# Shaping an antibody Fv against Porphyromonas thioredoxin

The target is thioredoxin from Porphyromonas, a small protein of the family that reduces disulfide bonds.

Target sequence: MAFEFTDANFDEHLKSGKAMVVDLWAQWCGPCRMVSPMIDEFAKQYDAEQVLIGKMDVDANTEIPTRYGVISIPTILFIKDGEVVERKVGAQPKDKLKEAIDALISK

Starting antibody Fv: VH: QVQLQETGGGLVQPGASMKLSCKASGFTSTYYAIYWVRQRPGQGLEWVAWISMASGLTDYNDKVKGRATITRDTSSNTAYLQMSSLTSEDTAVYYCARMSLYIDYWGQGTTVTVSS VL: DIVLTQTPLTLPVSPGQRATISCRASQSLGNPDLQLLQWYQQKPGQPPKLLVYWASNLYSGVPARFSGSGSGTDFTLTIHPVEPEDFATYFCQQDFSNHVTFGGGTKLEIK

Structure prediction before any mutation:
Amino acid sequence: MAFEFTDANFDEHLKSGKAMVVDLWAQWCGPCRMVSPMIDEFAKQYDAEQVLIGKMDVDANTEIPTRYGVISIPTILFIKDGEVVERKVGAQPKDKLKEAIDALISK
Amino acid sequence: QVQLQETGGGLVQPGASMKLSCKASGFTSTYYAIYWVRQRPGQGLEWVAWISMASGLTDYNDKVKGRATITRDTSSNTAYLQMSSLTSEDTAVYYCARMSLYIDYWGQGTTVTVSS
Amino acid sequence: DIVLTQTPLTLPVSPGQRATISCRASQSLGNPDLQLLQWYQQKPGQPPKLLVYWASNLYSGVPARFSGSGSGTDFTLTIHPVEPEDFATYFCQQDFSNHVTFGGGTKLEIK
């Protein structure tokens, strides 16, 4: 299952430098419901030691969405070495998300 | 019982502004959005704007972007839609509706008439 | 924006008959597991009422004579048998985008 990011736990993972994929969502967001199952599937497919793939509920967590200037959802942040290297706004095709995850962890 | 109440409609002159209110009551969830949806006389339904009551995120129909502002007061469970530069195209019944998993509850509507 | 096209615009039926209302979307509204398409009933002077959510799920309190079906771009609301209180206008609505849109409506009229 996808990791649950919160305002309280986000920075410990950020400071680790680990690759992170963060799906910002809310219950009332229709297109978020299309993205959420893809994120869950990717979380099963990728090794958590290689990339931490998870979700953050923006109605329950306001600090991190504000820090990264998130003004629409769904938004997916791709983070490596503590820095956002890519963001995707809006619902995305599964193959586009996979490409972004693979790019995040490849070198 | 879930209740949504719109107020603030009336007769306005072209070019004027309006401010509509939507007060929500009768439910305990805080994780929802208020959608404003309007219906022109004899016509279908058109989304105007939404606001998340918890996070304050907003978005607007392109037809009203730049002249519409949606806000909320979480202490009173009230959302506000303010629009300026009104034209006859804005004459409609304005509904507020609750979006949680889907839009399930609607207010009775408030009528805005922009006379030329 | 996602365009929803309803047919027919007006549907005359007699009580006891079957009414079938179509909604076609300009793009797919989901995947095999979830279709983000709703149906609403609206009577004159009243707000819309939710009948069906996610293509095929009856909302609480809606009579079993209402049913929804479809996937992708093609969706159907069926009323069988039609009762006198069912004469109203019906709208489909999508939230596959946060910019929700509605169909133009189908007026169910007594034949």

The site centers on the target's loop residues Q27, W28 and C29 and the helical G30, P31, R33 and M34, with nearby loops contributing D59 and I73. Binder residues always carry VH or VL, and residues without a prefix belong to the target. Numbering is sequential along each chain and follows no antibody scheme. All structures and binding changes here come from computational prediction, and none is measured.

1. What does VH Y32P + VH S100A + VL N98L do to the starting design? The VH residues only graze the target, while VL N98 rests on P31 and hydrogen-bonds to the I73 backbone. Predicted affinity is higher, and this variant becomes the best design so far. VL L98 gives up the hydrogen bond but lies against W28, C29, P31 and I73. The changed VH positions remain marginal, and some other VH contacts with D59 and I73 lapse. Leucine probably suits this nonpolar patch better than an amide does, though its share of the gain is not isolated.

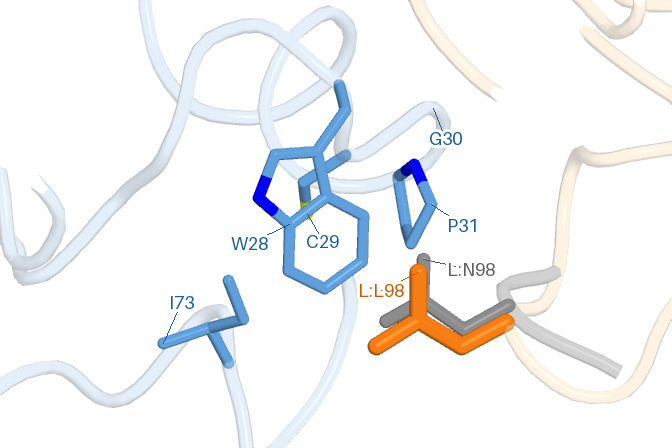
VL N98L beside target W28, C29, P31 and I73, with the old side chain gray, the new one orange and the target's residues blue. These views use one predicted model apiece and draw its polar contacts as dashes; the description keeps to bonds found in a majority of the models.

2. How does VL F96R + VL L98Q fare, given that the phenylalanine touches M34 and the leucine covers the patch just described? The pair is predicted to weaken binding and is set aside. VL R96 still reaches M34, but VL Q98 keeps only C29 and P31, and VL L34 slips off M34. Returning an amide to VL position 98 likely costs nonpolar contact with W28 and I73, and the arginine may add to the loss.

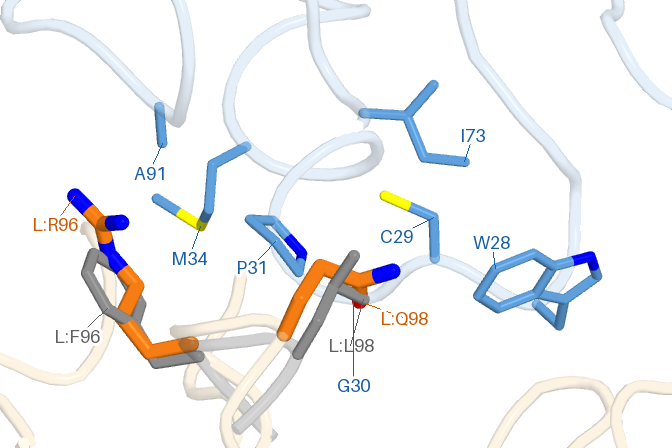
VL L98Q + VL F96R near target W28, P31, M34 and I73.

3. What follows from VH A54S + VL G30N, where the alanine sits against D59 and the glycine just brushes M34? Predicted affinity is much lower, so neither change is kept. The variant cannot be placed reliably on the target, leaving no contacts to explain the drop or show which change is responsible.

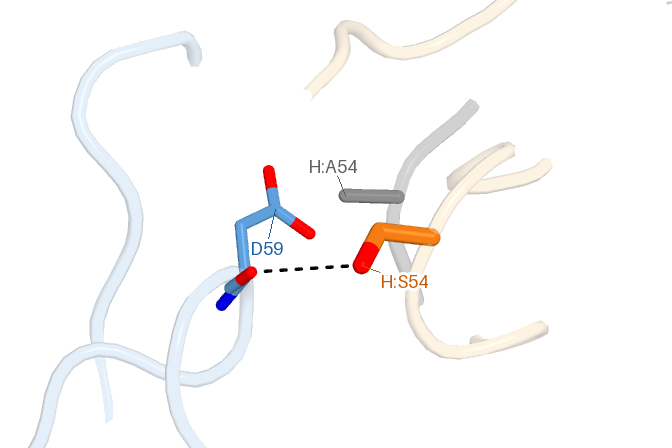
VH A54S next to target D59.

4. VH A33 in CDR-H1 lies against W28, and VH L101 in CDR-H3 hydrogen-bonds to R33 through its backbone, so what comes of VH A33L + VH L101I? The modelled interface deteriorates sharply, and the variant is dropped. VH L33 still meets W28, but VH I101 hardly reaches the target, and VL L98 loses C29, P31 and I73. Losses on the other chain suggest that extra bulk beside W28, or branching close to the CDR-H3 backbone, shifts how the whole Fv sits.

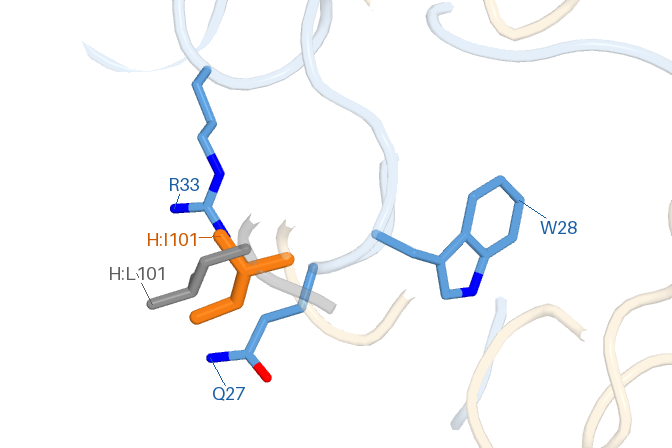
VH L101I with target Q27, W28 and R33.

5. Does VH M99F + VL L36E help or hurt, when the methionine contacts W28 and the leucine contacts G30 and M34? It is expected to hurt, and the best design so far stands. Both new residues keep those partners, and VL E36 adds a salt bridge to R33, but VL L34 loses R33 and VL L98 loses I73. The salt bridge may not repay the cost of stripping water from a carboxylate, or the rigid phenylalanine may fit poorly beside W28.

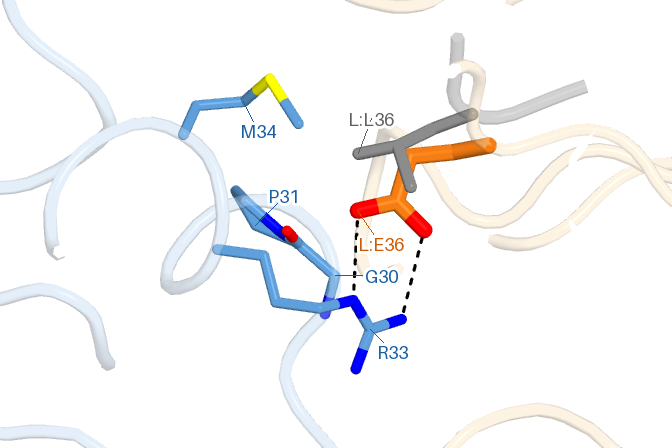
VL L36E among target G30, P31, R33 and M34.

6. What about VL D95Y + VL H99R in CDR-L3? VL D95, salt-bridged to R33 at the start, now only skims G30, P31 and R33, and VL H99 has no lasting contact. The pair is computed to be favorable and is carried forward. VL Y95 hydrogen-bonds to the W28 backbone and covers C29, G30 and P31, while VL R99 stays off the target. VH L101 gains packing and a backbone-to-backbone hydrogen bond with W28, and VL L36 reaches P31, although VH M99 loosens from W28 and VL L98 from C29. The ring plausibly fills space that aspartate left open, but an indirect effect of the arginine cannot be excluded.

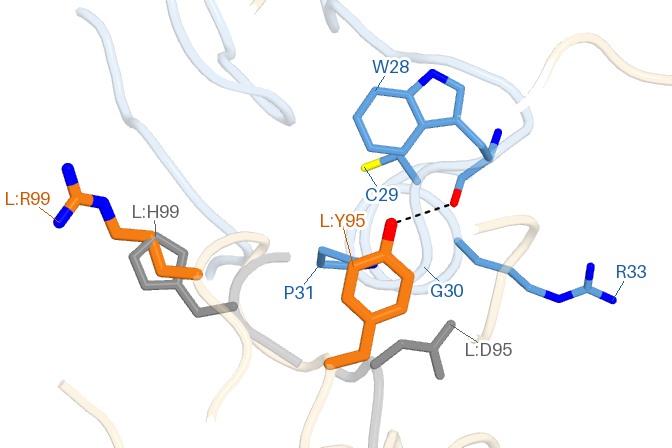
VL D95Y + VL H99R with target W28, C29, G30, P31 and R33.

7. Where does VH A33L + VH S52K lead, given that both old residues touch W28 and the serine also hydrogen-bonds to D59? It is predicted to weaken binding greatly and is discarded. No dependable bound arrangement emerges, so crowding of W28 by the longer side chains is only a reasonable guess.

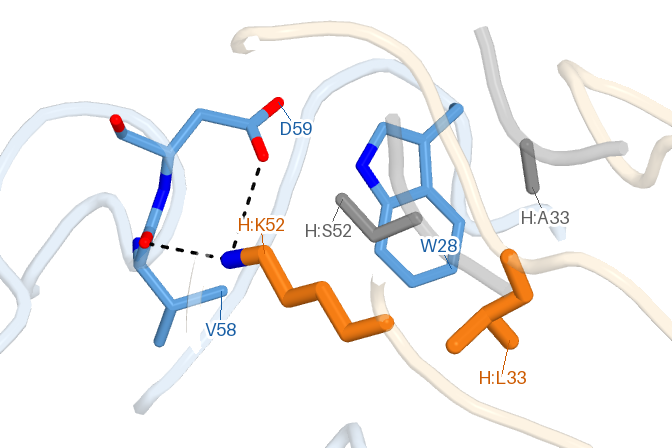
VH S52K + VH A33L around target W28, V58 and D59.

8. VH S55 in CDR-H2 hydrogen-bonds to D59 in the best design so far, and VL V100 makes no stable contact, so what does VH S55G + VL V100I bring? The modelled interface improves, and both changes are kept. Neither new residue engages the target steadily. However, VH M53 now packs against D59 and the VH A54 backbone hydrogen-bonds to it, while VH S52 loses its bond to D59 and VL W54 its contact with R33. Glycine permits backbone angles that other residues resist, which may let the loop settle around the aspartate. The isoleucine could also contribute indirectly.

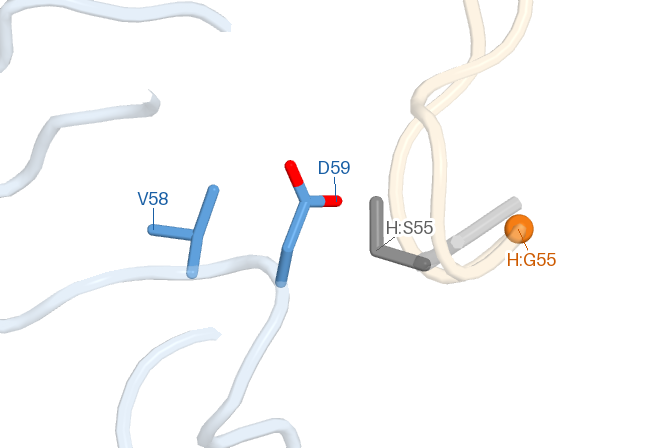
VH S55G near target V58 and D59.

9. What happens with VH Y31V + VL F96M, which replaces a ring lying on Q27 and another lying on M34 and A91? Predicted affinity is about the same, and the variant is not adopted. VH V31 leaves the target, VL M96 retains M34 alone, and VH P32 gains contact with W28. That gain may offset the losses, or the contacts with Q27 and A91 may simply matter little.

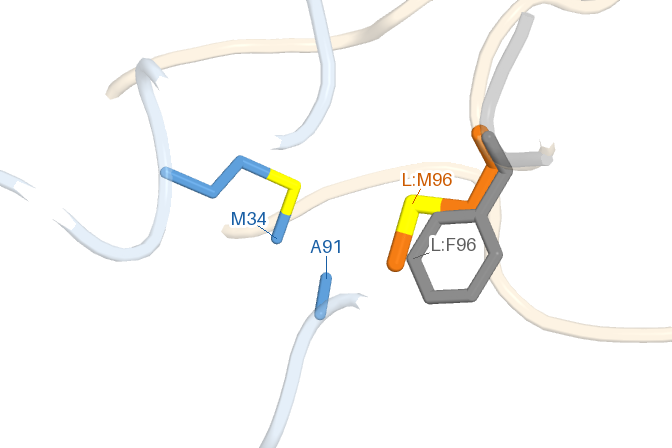
VL F96M beside target M34 and A91.

10. How does VH A54D + VH M99Y + VH L101V compare? VH A54 touches D59 and bonds to it through the backbone, VH M99 grazes W28, and VH L101 contacts W28 and R33 while bonding to the W28 backbone. The set is computed to be strongly unfavorable and is left behind. VH D54 puts a negative charge close to D59, VH Y99 remains marginal, and VH V101 keeps only R33. Charge repulsion and the lost hold on W28 are both likely causes.

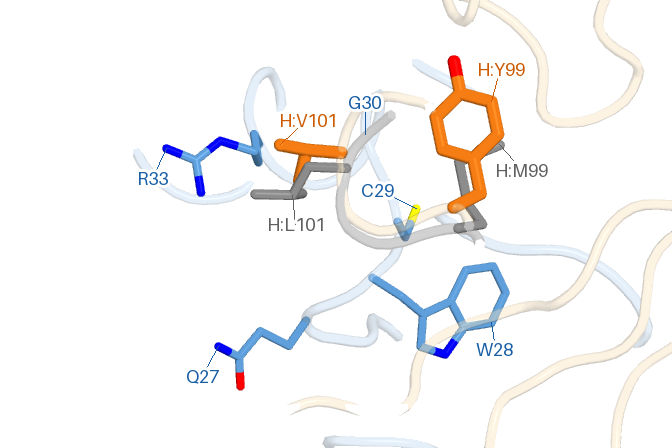
VH L101V + VH M99Y facing target Q27, W28 and R33.

11. What is the effect of VH M53K + VL Y95F? The methionine lies against D59 and bonds to it through its backbone, while the tyrosine covers C29, G30 and P31 and bonds to the W28 backbone. Predicted binding is essentially unchanged, so the best design so far stays. VH K53 preserves both interactions with D59, and VL F95 loses the hydrogen bond but packs along W28 through P31. Unless the changes offset each other, the ring seems to matter more than its hydroxyl.

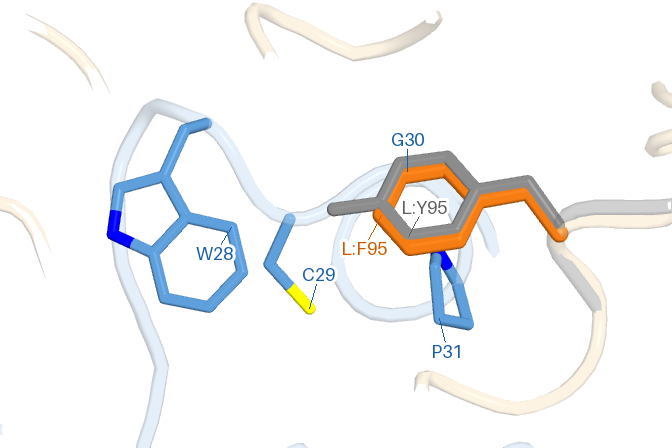
VL Y95F against target W28, C29, G30 and P31.

12. With VH A33 still against W28 and VH M53 holding D59, what results from VH A33L + VH M53E? The pair is expected to hurt badly and is not retained. VH L33 touches W28, as VH L57 now does, but VH E53 disengages, and the backbone bonds from VH A54 to D59 and from VH L101 to W28 disappear. Repulsion between glutamate and D59 would fit the apparent tolerance of lysine here. Yet VH A33L has also appeared in earlier steep declines, so the charge cannot take all the blame.

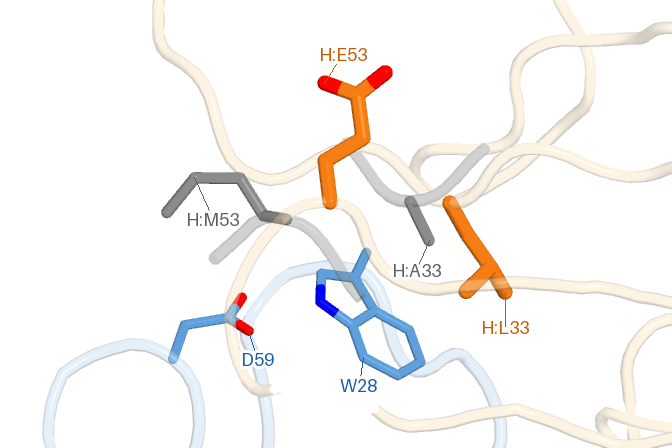
VH M53E + VH A33L with target W28 and D59.

13. How does the design respond to VH Y31W + VH L57F + VH A100G? The tyrosine meets Q27, the leucine lies on V58, I71 and I73, and the alanine scarcely reaches W28. Predicted affinity is far lower, and none of the changes is kept. VH W31 loses steady contact, VH G100 stays peripheral, and VH F57 keeps V58 but trades I71 and I73 for P65 and V70. VH M53 stops packing against D59, and the backbone bonds of VH A54 and VH L101 vanish. The larger ring may displace CDR-H2, while glycine may loosen CDR-H3.

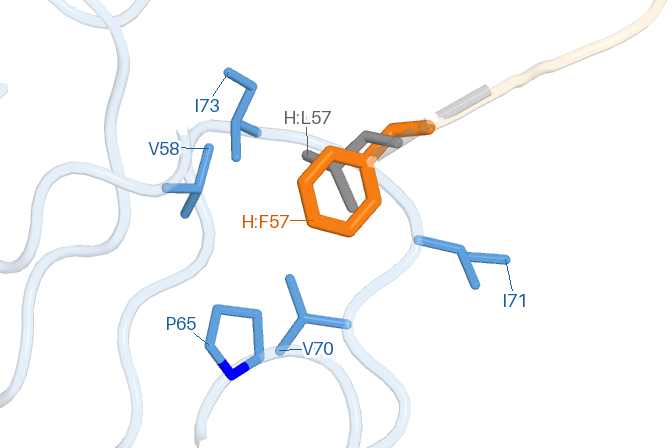
VH L57F among target V58, P65, V70, I71 and I73.

14. What does VL G30D + VL L98T yield, where the glycine brushes M34 and the leucine spans W28, P31 and I73? The modelled interface deteriorates greatly, and the variant is dropped. VL D30 makes no lasting contact and VL T98 reaches only I73, although VH S52 regains its bond to D59. Threonine is probably too short and polar to span the patch, and losing glycine may also strain CDR-L1.

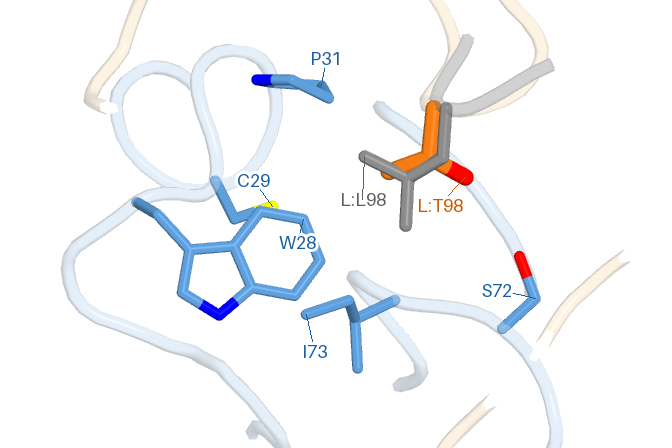
VL L98T near target W28, P31, S72 and I73.

15. What comes of VL G30R + VL F96N, which replaces that same glycine and the ring resting on M34 and A91? It is predicted to weaken binding severely, and the best design so far is unchanged. The predicted complex is too uncertain for its contacts to give a reason. A need for nonpolar contact with M34, or for glycine in CDR-L1, would each agree with the earlier variants.

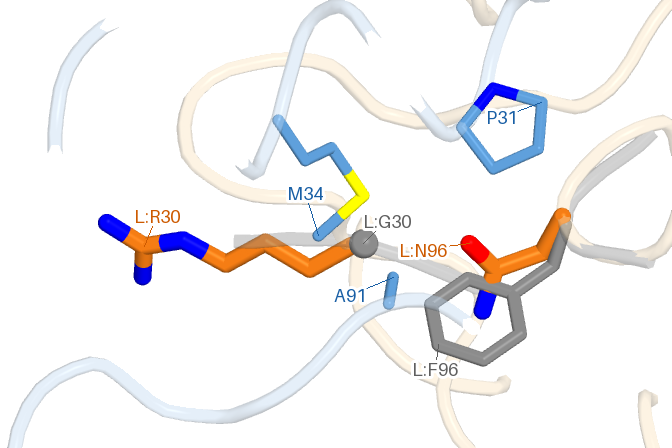
VL F96N + VL G30R, laid onto the earlier design's pose, with target P31, M34 and A91.

The best design overall is variant 8, which carries VH Y32P + VH S55G + VH S100A + VL D95Y + VL N98L + VL H99R + VL V100I. Its predicted affinity is much higher than that of the starting design, and its interface is modelled with confidence.

Final sequence: VH: QVQLQETGGGLVQPGASMKLSCKASGFTSTYPAIYWVRQRPGQGLEWVAWISMAGGLTDYNDKVKGRATITRDTSSNTAYLQMSSLTSEDTAVYYCARMALYIDYWGQGTTVTVSS VL: DIVLTQTPLTLPVSPGQRATISCRASQSLGNPDLQLLQWYQQKPGQPPKLLVYWASNLYSGVPARFSGSGSGTDFTLTIHPVEPEDFATYFCQQYFSLRITFGGGTKLEIK

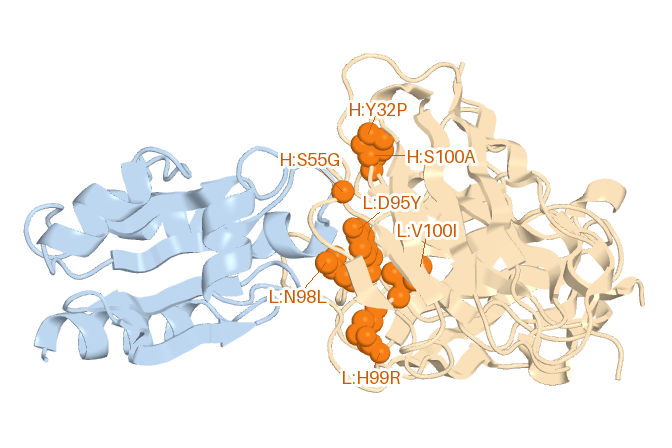
The whole final complex, with the target pale blue, the binder pale orange and the side chains that differ from the start as orange spheres.

So what does this target want from a binder? The predictions favor nonpolar cover over W28 through P31, with an aromatic ring at VL 95 and leucine at VL 98 reaching across to I73. W28 is further enclosed by VH A33, VH W50, VH S52 and VH L101, which also bonds to its backbone. M34 is met by VL L34, VL L36 and a hydrophobic residue at VL 96, where methionine appears to serve as well as phenylalanine. At D59, the favored arrangement uses backbone hydrogen bonds from VH 53 and VH 54, with glycine at VH 55 and leucine at VH 57 lying on V58, I71 and I73.

The predictions disfavor acidic residues facing D59, larger side chains at VH 33, VH 52 or VH 57, beta-branched ones at VH 101, polar ones at VL 36, VL 96 or VL 98, and replacement of VL G30. Every change comes in combination with others, so these preferences are inferences, firmest where they recur across variants.